The surface that this minibinder covers on its target, a DUF4136 domain-containing protein from Cyanophyceae, is built from loops. They are rich in tyrosine and phenylalanine, with aliphatic side chains and glycines in between, so they offer both nonpolar surface for packing and backbone groups for hydrogen bonding.

Target sequence: MQIIDFLVSVNGNAQLWGGDGQFLGVVSSNIYDVNSILNQYGFYGGQYGVFSISNPYGLYGGQWGVYSPYNPYCTYPPVIVYGNNPVIIVTRNPYAQTNGLPIIDPDLLLGVYTQLTQSPTNVNLVQAHLQTLTQASKSNAEAINRAMQISASMFR

Starting binder sequence: SLSDEEVKEIIIKVLEEVFGFSDVELLEIFPYNIYLFAAKDEDGDDVIVQAQANETDDGKYLNLMFGFAFYKDGIQVSAAEEYVKVKLN

Structure prediction before any mutation:
């Protein structure tokens, strides 16, 4: 079974865990599940999510996050867990200790589930999400600006 | 059910009384009952707080899930996941 076929088969039923043991979300194409790595507002998928691999300023995301799959120096990268077993390591570190597990790129991981959100089977969820986004996008832009200003002041 | 203002006041009280944070400021309210705050920890270092608030079906409790991002010298040095259940009157 190829890795992509496996990722499709476990949609919504596997979890991402950080190298420190932190839950990083469910690997799921359901963007309306607050626990999904693709939920743009949640702790595990949002650009400012504290446990989100999509947060470039956090511990678990960006080029510099200590436990980030995007950090090429990360010695404790996140893993996908299925049935209580680590099954895939998610990292851009070419020297990561694998213990025989396959490695995938974090953009491959996100890309698989992003493509699954574009399946016709989720049409009603997509329409509900669009209505929510229309109202939330203005508020999110203002919060993003405030968070970026706070981040910038912390580096002075 | 509770308004956003009532939920905000409860969360601020928990951040101050349970976690010892100060200078708590609500930055934004997101879908899924998620609230974003800036605060200071007990050492005066910056904390970014996400809180998800869900009222129990019987209306007797507010379940709070927190994500804290702790900073030192402008760099995030740790994160914490915390859960608090608040009894409502």
């Amino acid at each position: 079974m190829q890795i992509i076929d496996f990722l499709v088969s476990v949609n919504g039923n596997a979890q991402l865990w950080g190298g420190d043991g932190q839950f990083l979300g469910v690997v799921s194409s359901n963007i309306y599940d607050v626990n999904s790595i693709l939920n743009q507002y949640g702790f595990y998928g949002g650009q400012y999510g504290v446990f989100s691999i999509s947060n470039p300023y956090g511990l678990y995301g960006g080029q510099w996050g200590v436990y980030s799959p995007y950090n090429p120096y990360c010695t404790y990268p996140p893993v996908i867990v299925y049935g209580n077993n680590p099954v895939i390591i998610v990292t851009r570190n070419p020297y990561a200790q694998t213990n025989g597990l396959p490695i995938i790129d974090p953009d491959l991981l996100l890309g698989v589930y992003t493509q699954l959100t574009q399946s016709p089977t989720n049409v009603n969820l997509v329409q509900a999400h669009l209505q929510t986004l229309t109202q939330a996008s203005k508020s999110n832009a203002e919060a993003i600006n405030r968070a970026m200003q706070i981040s910038a002041s912390m580096f002075r | 059910s509770l308004s956003d203002e009532e939920v905000k006041e409860i969360i601020i009280k928990v951040l101050e009384e349970v976690f010892g944070f100060s200078d708590v400021e609500l930055l934004e309210i997101f879908p899924y009952n998620i609230y974003l705050f800036a605060a200071k920890d007990e050492d005066g270092d910056d904390v970014i707080v996400q809180a998800q608030a869900n009222e129990t079906d019987d209306g007797k409790y507010l379940n709070l899930m927190f994500g804290f991002a702790f900073y030192k010298d402008g760099i995030q040095v740790s994160a914490a996941e915390e859960y608090v259940k608040v009894k409502l009157n």

The binder meets these loops mainly with side chains from its β-strands. All structures and binding effects described here come from computation, and none has been measured. Each variant is made from the template, the best design so far, and is compared with it.

## Variant 1: L36Y

Binder L36, on strand 2, has no steady contact with the target. Its replacement by tyrosine is predicted to be tolerated, with essentially no change in binding. The new side chain lies against target Y48 and hydrogen-bonds to its backbone, so the contacts alone do not explain the flat result. The template keeps leucine.

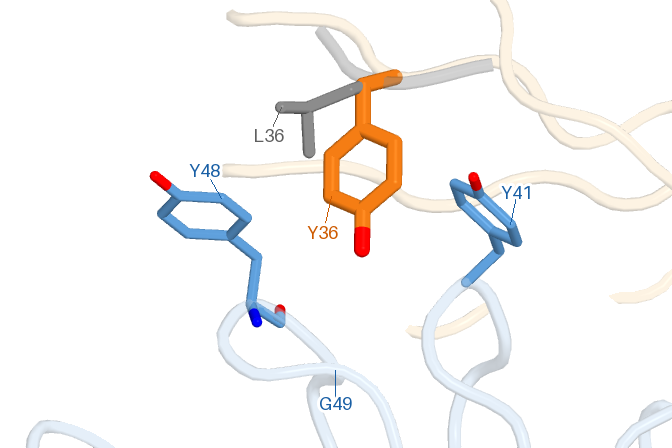
L36Y is shown with target Y41, Y48 and G49, with the old side chain in gray, the new one in orange and target residues in blue. Each close-up shows one of several predicted models, with close polar atoms joined by dashes; a bond that most other predictions lack is treated as absent in the text.

## Variant 2: E28N

On strand 1, binder E28 makes no lasting contact with the target. Asparagine here is predicted to be severely damaging, and no reliable bound arrangement emerges. The interface contacts offer no explanation, although the lost charge might matter to the binder's own fold.

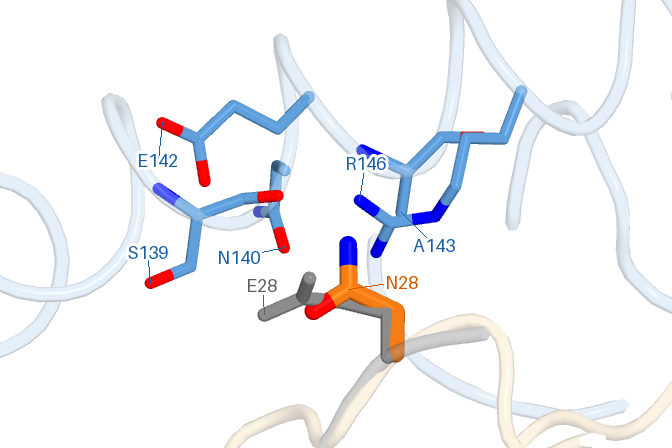
E28N is overlaid on the template's pose, with target S139, N140, E142, A143 and R146.

## Variant 3: Y32N

Binder Y32 sits in a loop and touches the target's Y32, V34 and Y41. Exchanging it for asparagine is predicted to be highly damaging. The binder's placement becomes uncertain, probably because a small amide cannot cover the nonpolar surface that the ring spans.

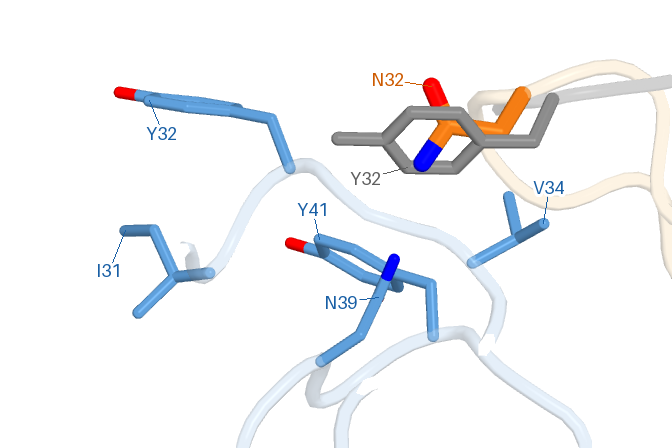
Binder Y32N appears with target I31, Y32, V34, N39 and Y41.

## Variant 4: Q50H

From strand 3, binder Q50 rests against target F43 and hydrogen-bonds to the backbone of target V50. The prediction for histidine is strongly damaging, with no dependable model of the complex. Histidine can form hydrogen bonds too, but its rigid ring may be unable to reach the position of the glutamine amide.

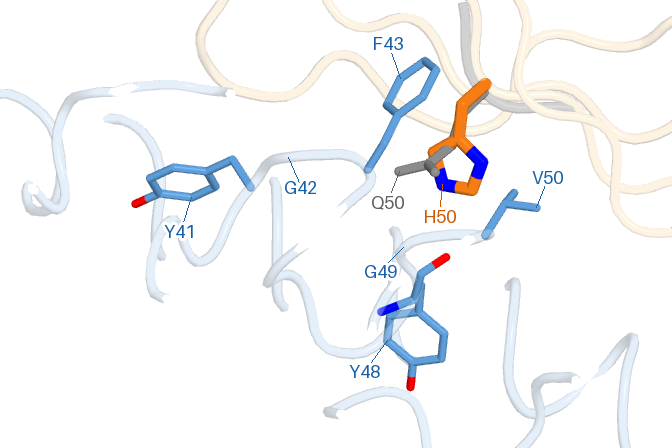
Q50H is superimposed on the template's pose among target Y41, G42, F43, Y48, G49 and V50.

## Variant 5: D73M

Binder D73, a loop residue with no stable target contact, becomes methionine. The substitution is predicted to be tolerated, bringing neither gain nor loss, and is not kept. Methionine does not engage the target either, which likely explains why so different a side chain matters so little.

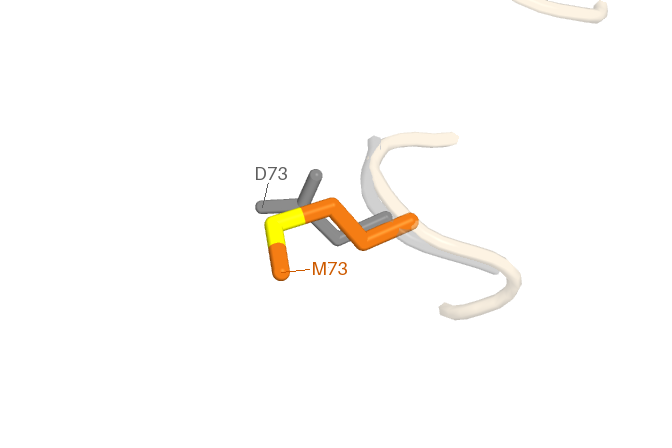
D73M is shown with no target residue close enough to draw.

## Variant 6: A79T

On strand 5, binder A79 only grazes target V50, F51, L59 and Y60. Threonine in its place is predicted to be strongly advantageous. T79 packs against target V50, L59 and Y60 and hydrogen-bonds to Y60, while elsewhere binder I34 gains contact with target F43.

Threonine seems to suit this mixed patch because it offers a methyl group to the nonpolar side chains and a hydroxyl to the tyrosine. This variant becomes the template.

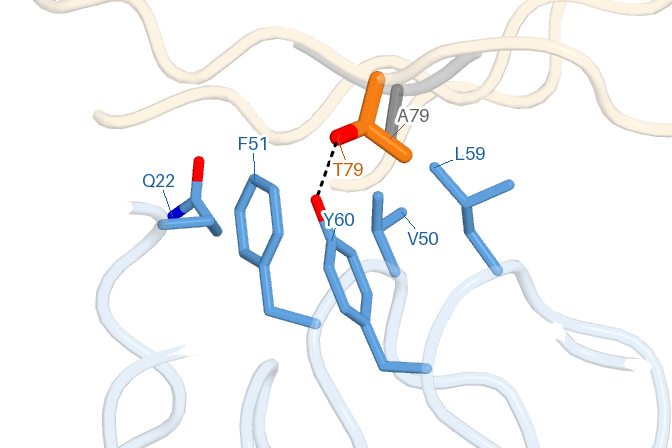
A79T is shown beside target Q22, V50, F51, L59 and Y60.

## Variant 7: A51K

Binder A51, on strand 3, makes only glancing contact with target F43. Lysine is predicted to be very damaging and leaves the complex without a well-defined pose. Side chains alternate sides along a strand, and binder Q50 and Q52 both face the target. Position 51 may therefore point into the binder, where a long, charged residue would fit poorly.

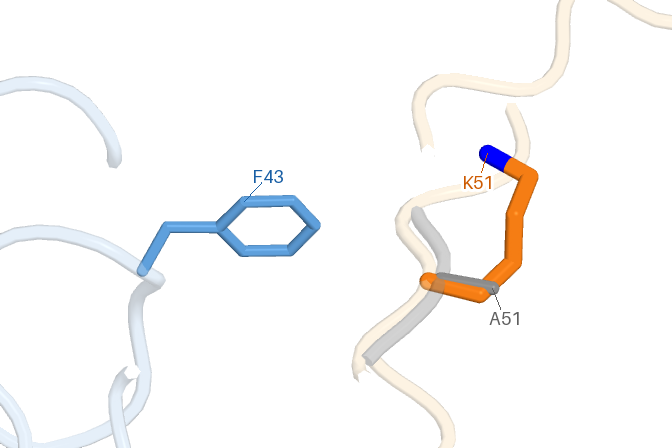
A51K is laid onto the template's pose near target F43.

## Variant 8: Q50E

In the current template, binder Q50 contacts target F43 and V50 and hydrogen-bonds to the V50 backbone. Conversion to glutamate is predicted to be severely damaging, and the binder cannot be placed with confidence. Glutamate has almost the shape of glutamine, so the likely cause is chemical: it gives up a hydrogen-bond donor and brings a charge into nonpolar surroundings.

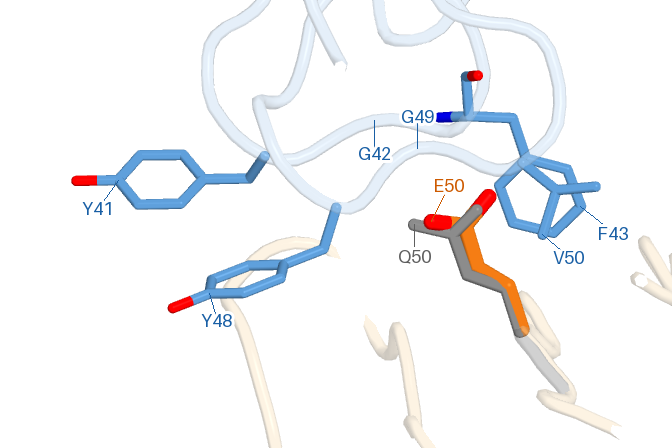
Q50E is overlaid on the template's pose with target Y41, G42, F43, Y48, G49 and V50.

## Variant 9: A69L

Binder A69, on strand 4, sits against target V50. Enlarging it to leucine is predicted to be highly damaging, with no trustworthy binding geometry. Leucine is chemically a good partner for valine, which suggests that the problem is a lack of room.

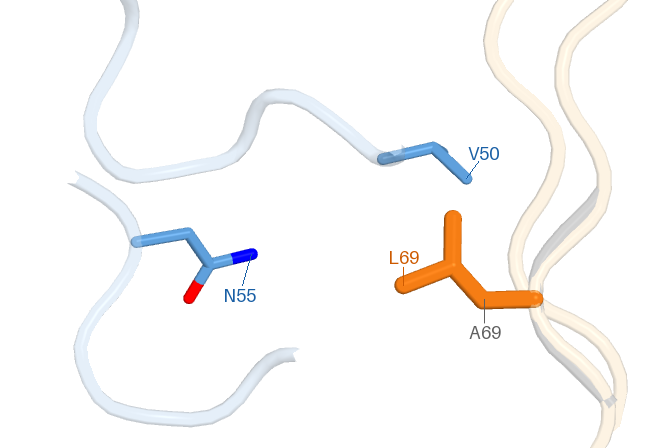
A69L is placed on the template's pose beside target V50 and N55.

## Variant 10: A51H

Histidine replaces binder A51, which just brushes target F43. The predicted effect is strongly damaging. H51 still makes only marginal contact with target F43, and binder I34 loses its packing on that ring. Bulk at position 51 may distort the sheet enough to shift the neighboring strand.

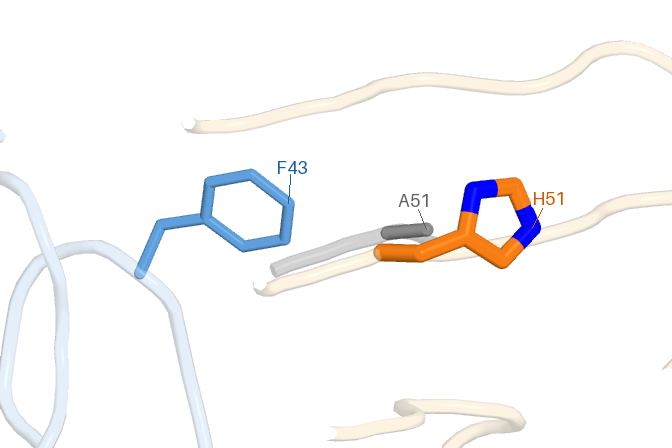
A51H is shown with target F43.

## Variant 11: A51Y and M65Y

Tyrosines replace both binder A51, which grazes target F43, and binder M65, which reaches from strand 4 to target F43 and Y44. Together they are predicted to be severely damaging, and the bound position is left unresolved. Crowding at position 51 would agree with the lysine and histidine results, but the effect of M65Y cannot be separated out.

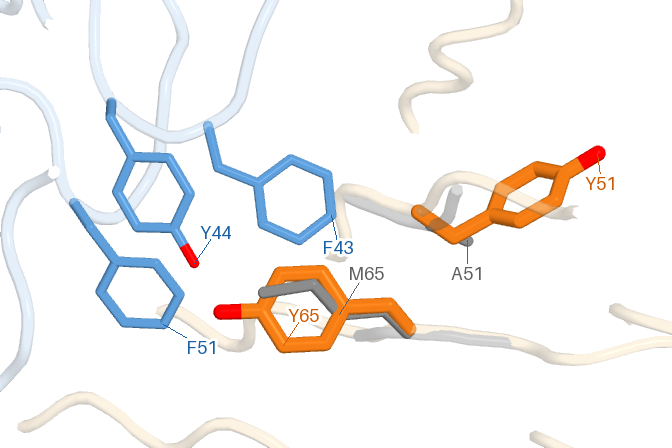
M65Y and A51Y are overlaid on the template's pose with target F43, Y44 and F51.

## Variant 12: P31Y

Binder P31, at the end of strand 1, lies against target Y41. A tyrosine here is predicted to be very damaging, yielding no reliable pose. Proline packs well on aromatic rings and restricts the backbone, so its loss may both spoil this contact and loosen the loop that carries binder Y32.

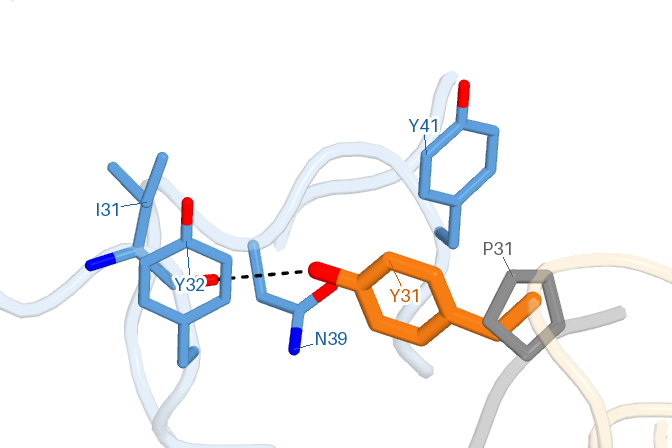
P31Y appears with target I31, Y32, N39 and Y41.

## Variant 13: Q50H

Histidine now replaces binder Q50 in the template carrying T79, where the glutamine touches target F43 and V50 and bonds to the V50 backbone. Once more it is predicted to be strongly damaging, with the binder's placement uncertain. The gain at position 79 apparently cannot make up for losing this amide.

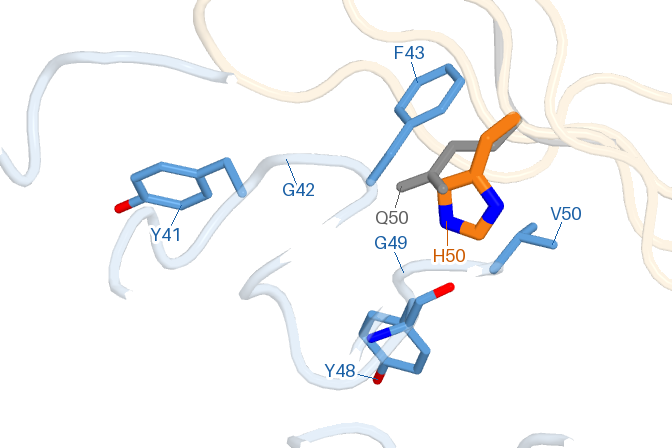
Q50H is laid onto the template's pose with target Y41, G42, F43, Y48, G49 and V50.

## Variant 14: Q76P

Binder Q76, on strand 5, contacts target G58 and L59 and hydrogen-bonds to the L59 backbone. Proline is predicted to be advantageous and enters the template.

P76 keeps the packing but gives up the hydrogen bond. Elsewhere, binder L36 now meets target Y48 and binder Y71 bonds to the backbone of target Y57, while binder Y32 loses touch with target Y32. Such scattered changes suggest that a stiffer backbone seats the binder a little differently, outweighing the lost bond.

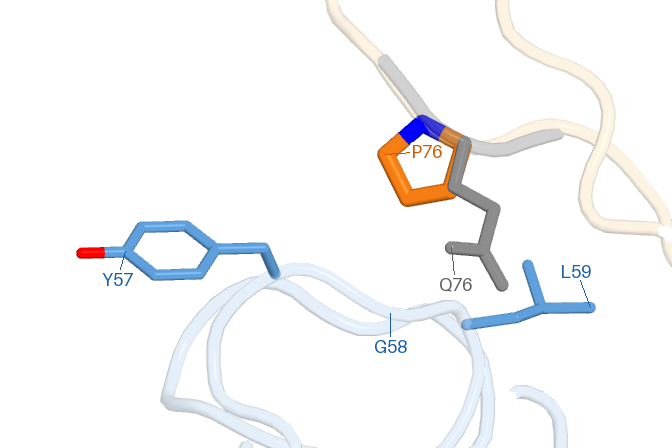
Q76P is shown with target Y57, G58 and L59, with the old binder laid onto the new pose.

## Variant 15: L36Y and E81Q

Tyrosine replaces binder L36, now touching target Y48, and glutamine replaces binder E81, a strand 5 residue that hydrogen-bonds to target Q22 and rests on target F51. The pair is predicted to be advantageous, and both substitutions are carried forward.

Binder Y36 stays against target Y48. Binder Q81 keeps the glutamate's contacts and adds a hydrogen bond to target Y44, and binder Y32 gains one to target N39. An amide that both donates and accepts may suit position 81, and ring-to-ring packing may help at 36. Neither can take the credit alone, since L36Y was neutral by itself only in an earlier template.

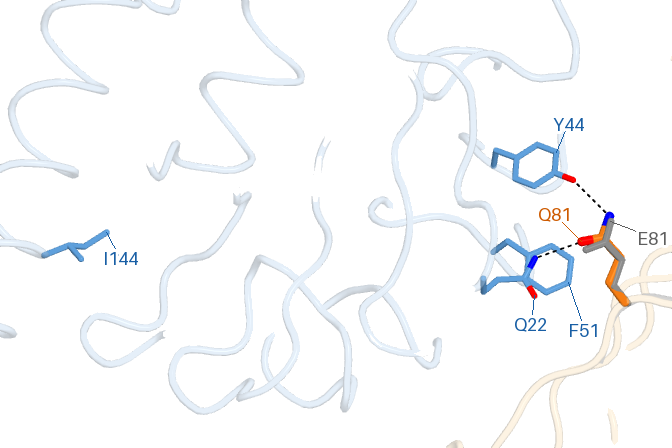
E81Q is shown with target Q22, Y44, F51 and I144.

## Variant 16: Y36W

Binder Y36, lying against target Y48, becomes tryptophan. This is predicted to be highly damaging. W36 still contacts target Y48, but the hydrogen bond from binder Y32 to target N39 disappears. The larger ring may push this part of the binder out of position.

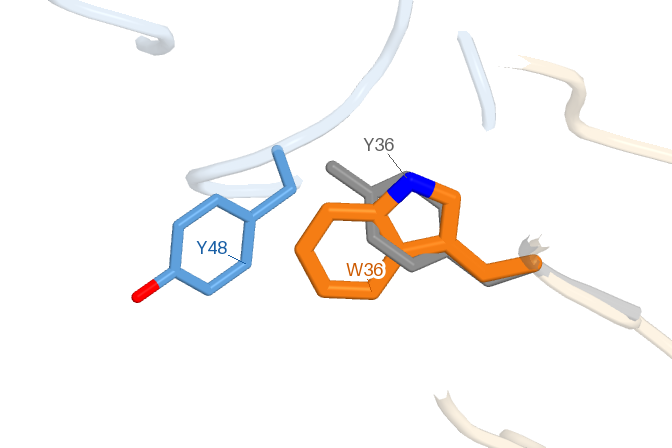
Y36W appears beside target Y48.

## Variant 17: Y36I and A69F

Binder Y36, the partner of target Y48, becomes isoleucine, and binder A69, the partner of target V50, becomes phenylalanine. The combination is predicted to be severely damaging, and no convincing complex results. Overfilling position 69 would fit the A69L outcome, though losing the ring at 36 could also contribute.

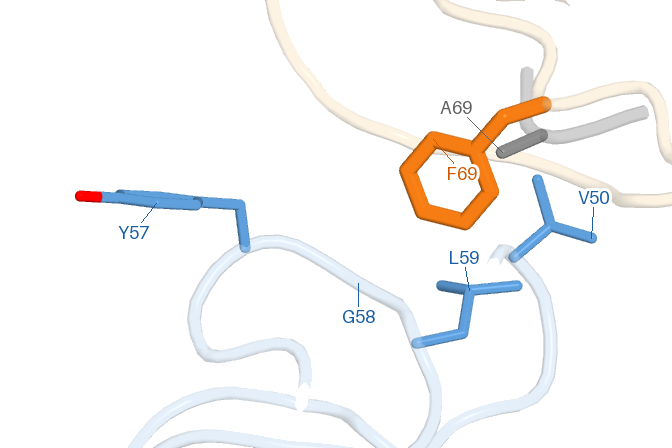
A69F is shown with target V50, Y57, G58 and L59.

## Variant 18: A51V and F68M

Valine replaces binder A51, which skims target F43, and methionine replaces binder F68, a strand 4 residue in slight contact with target V50. These substitutions are predicted to be tolerated, leaving binding about level, and the template is unchanged. Contacts remain faint, between binder V51 and target F43 and between binder M68 and target V50 and F51. Position 51 seems able to hold a compact nonpolar residue, at least alongside F68M.

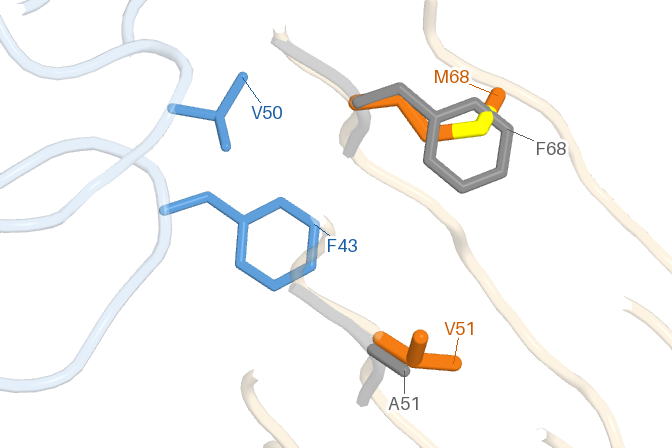
F68M and A51V appear with target F43 and V50.

## What the predictions favor

The best design carries L36Y, Q76P, A79T and E81Q. It is predicted to be far better than the starting binder, and its interface is modelled with confidence.

Final binder sequence: SLSDEEVKEIIIKVLEEVFGFSDVELLEIFPYNIYYFAAKDEDGDDVIVQAQANETDDGKYLNLMFGFAFYKDGIPVSTAQEYVKVKLN

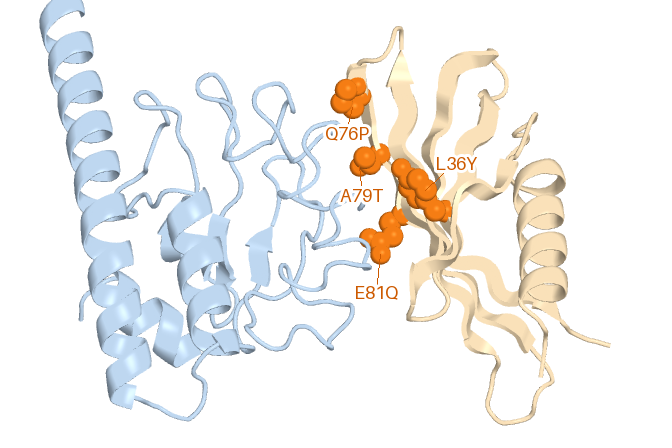
The whole final complex is shown with the target in pale blue, the binder in pale orange and side chains that differ from the start as orange spheres.

Against this target, the predictions favor close packing on the aromatic loops, supported by hydrogen bonds from uncharged side chains. Binder F30, P31 and Y32 gather around target Y41, with proline preferred to tyrosine at 31 and tyrosine to asparagine at 32. Binder I34, Q50, Q52 and M65 cover target F43. Position 50 calls for glutamine, whose amide reaches the target V50 backbone, and tyrosine at 36 suits target Y48.

Along binder strand 5, the favored residues are proline at 76 against target G58 and L59, and threonine at 79, which nestles among target V50, F51, L59 and Y60 and bonds to Y60. Glutamine at 81, favored together with Y36, links target Q22 and Y44.

The predictions argue against histidine or glutamate at binder position 50, tryptophan at 36 and, for reasons the contacts do not reveal, asparagine in place of E28. They also favor keeping bulk away from positions 51 and 69, where small nonpolar side chains appear to let the binder's sheet sit close against the target's loops.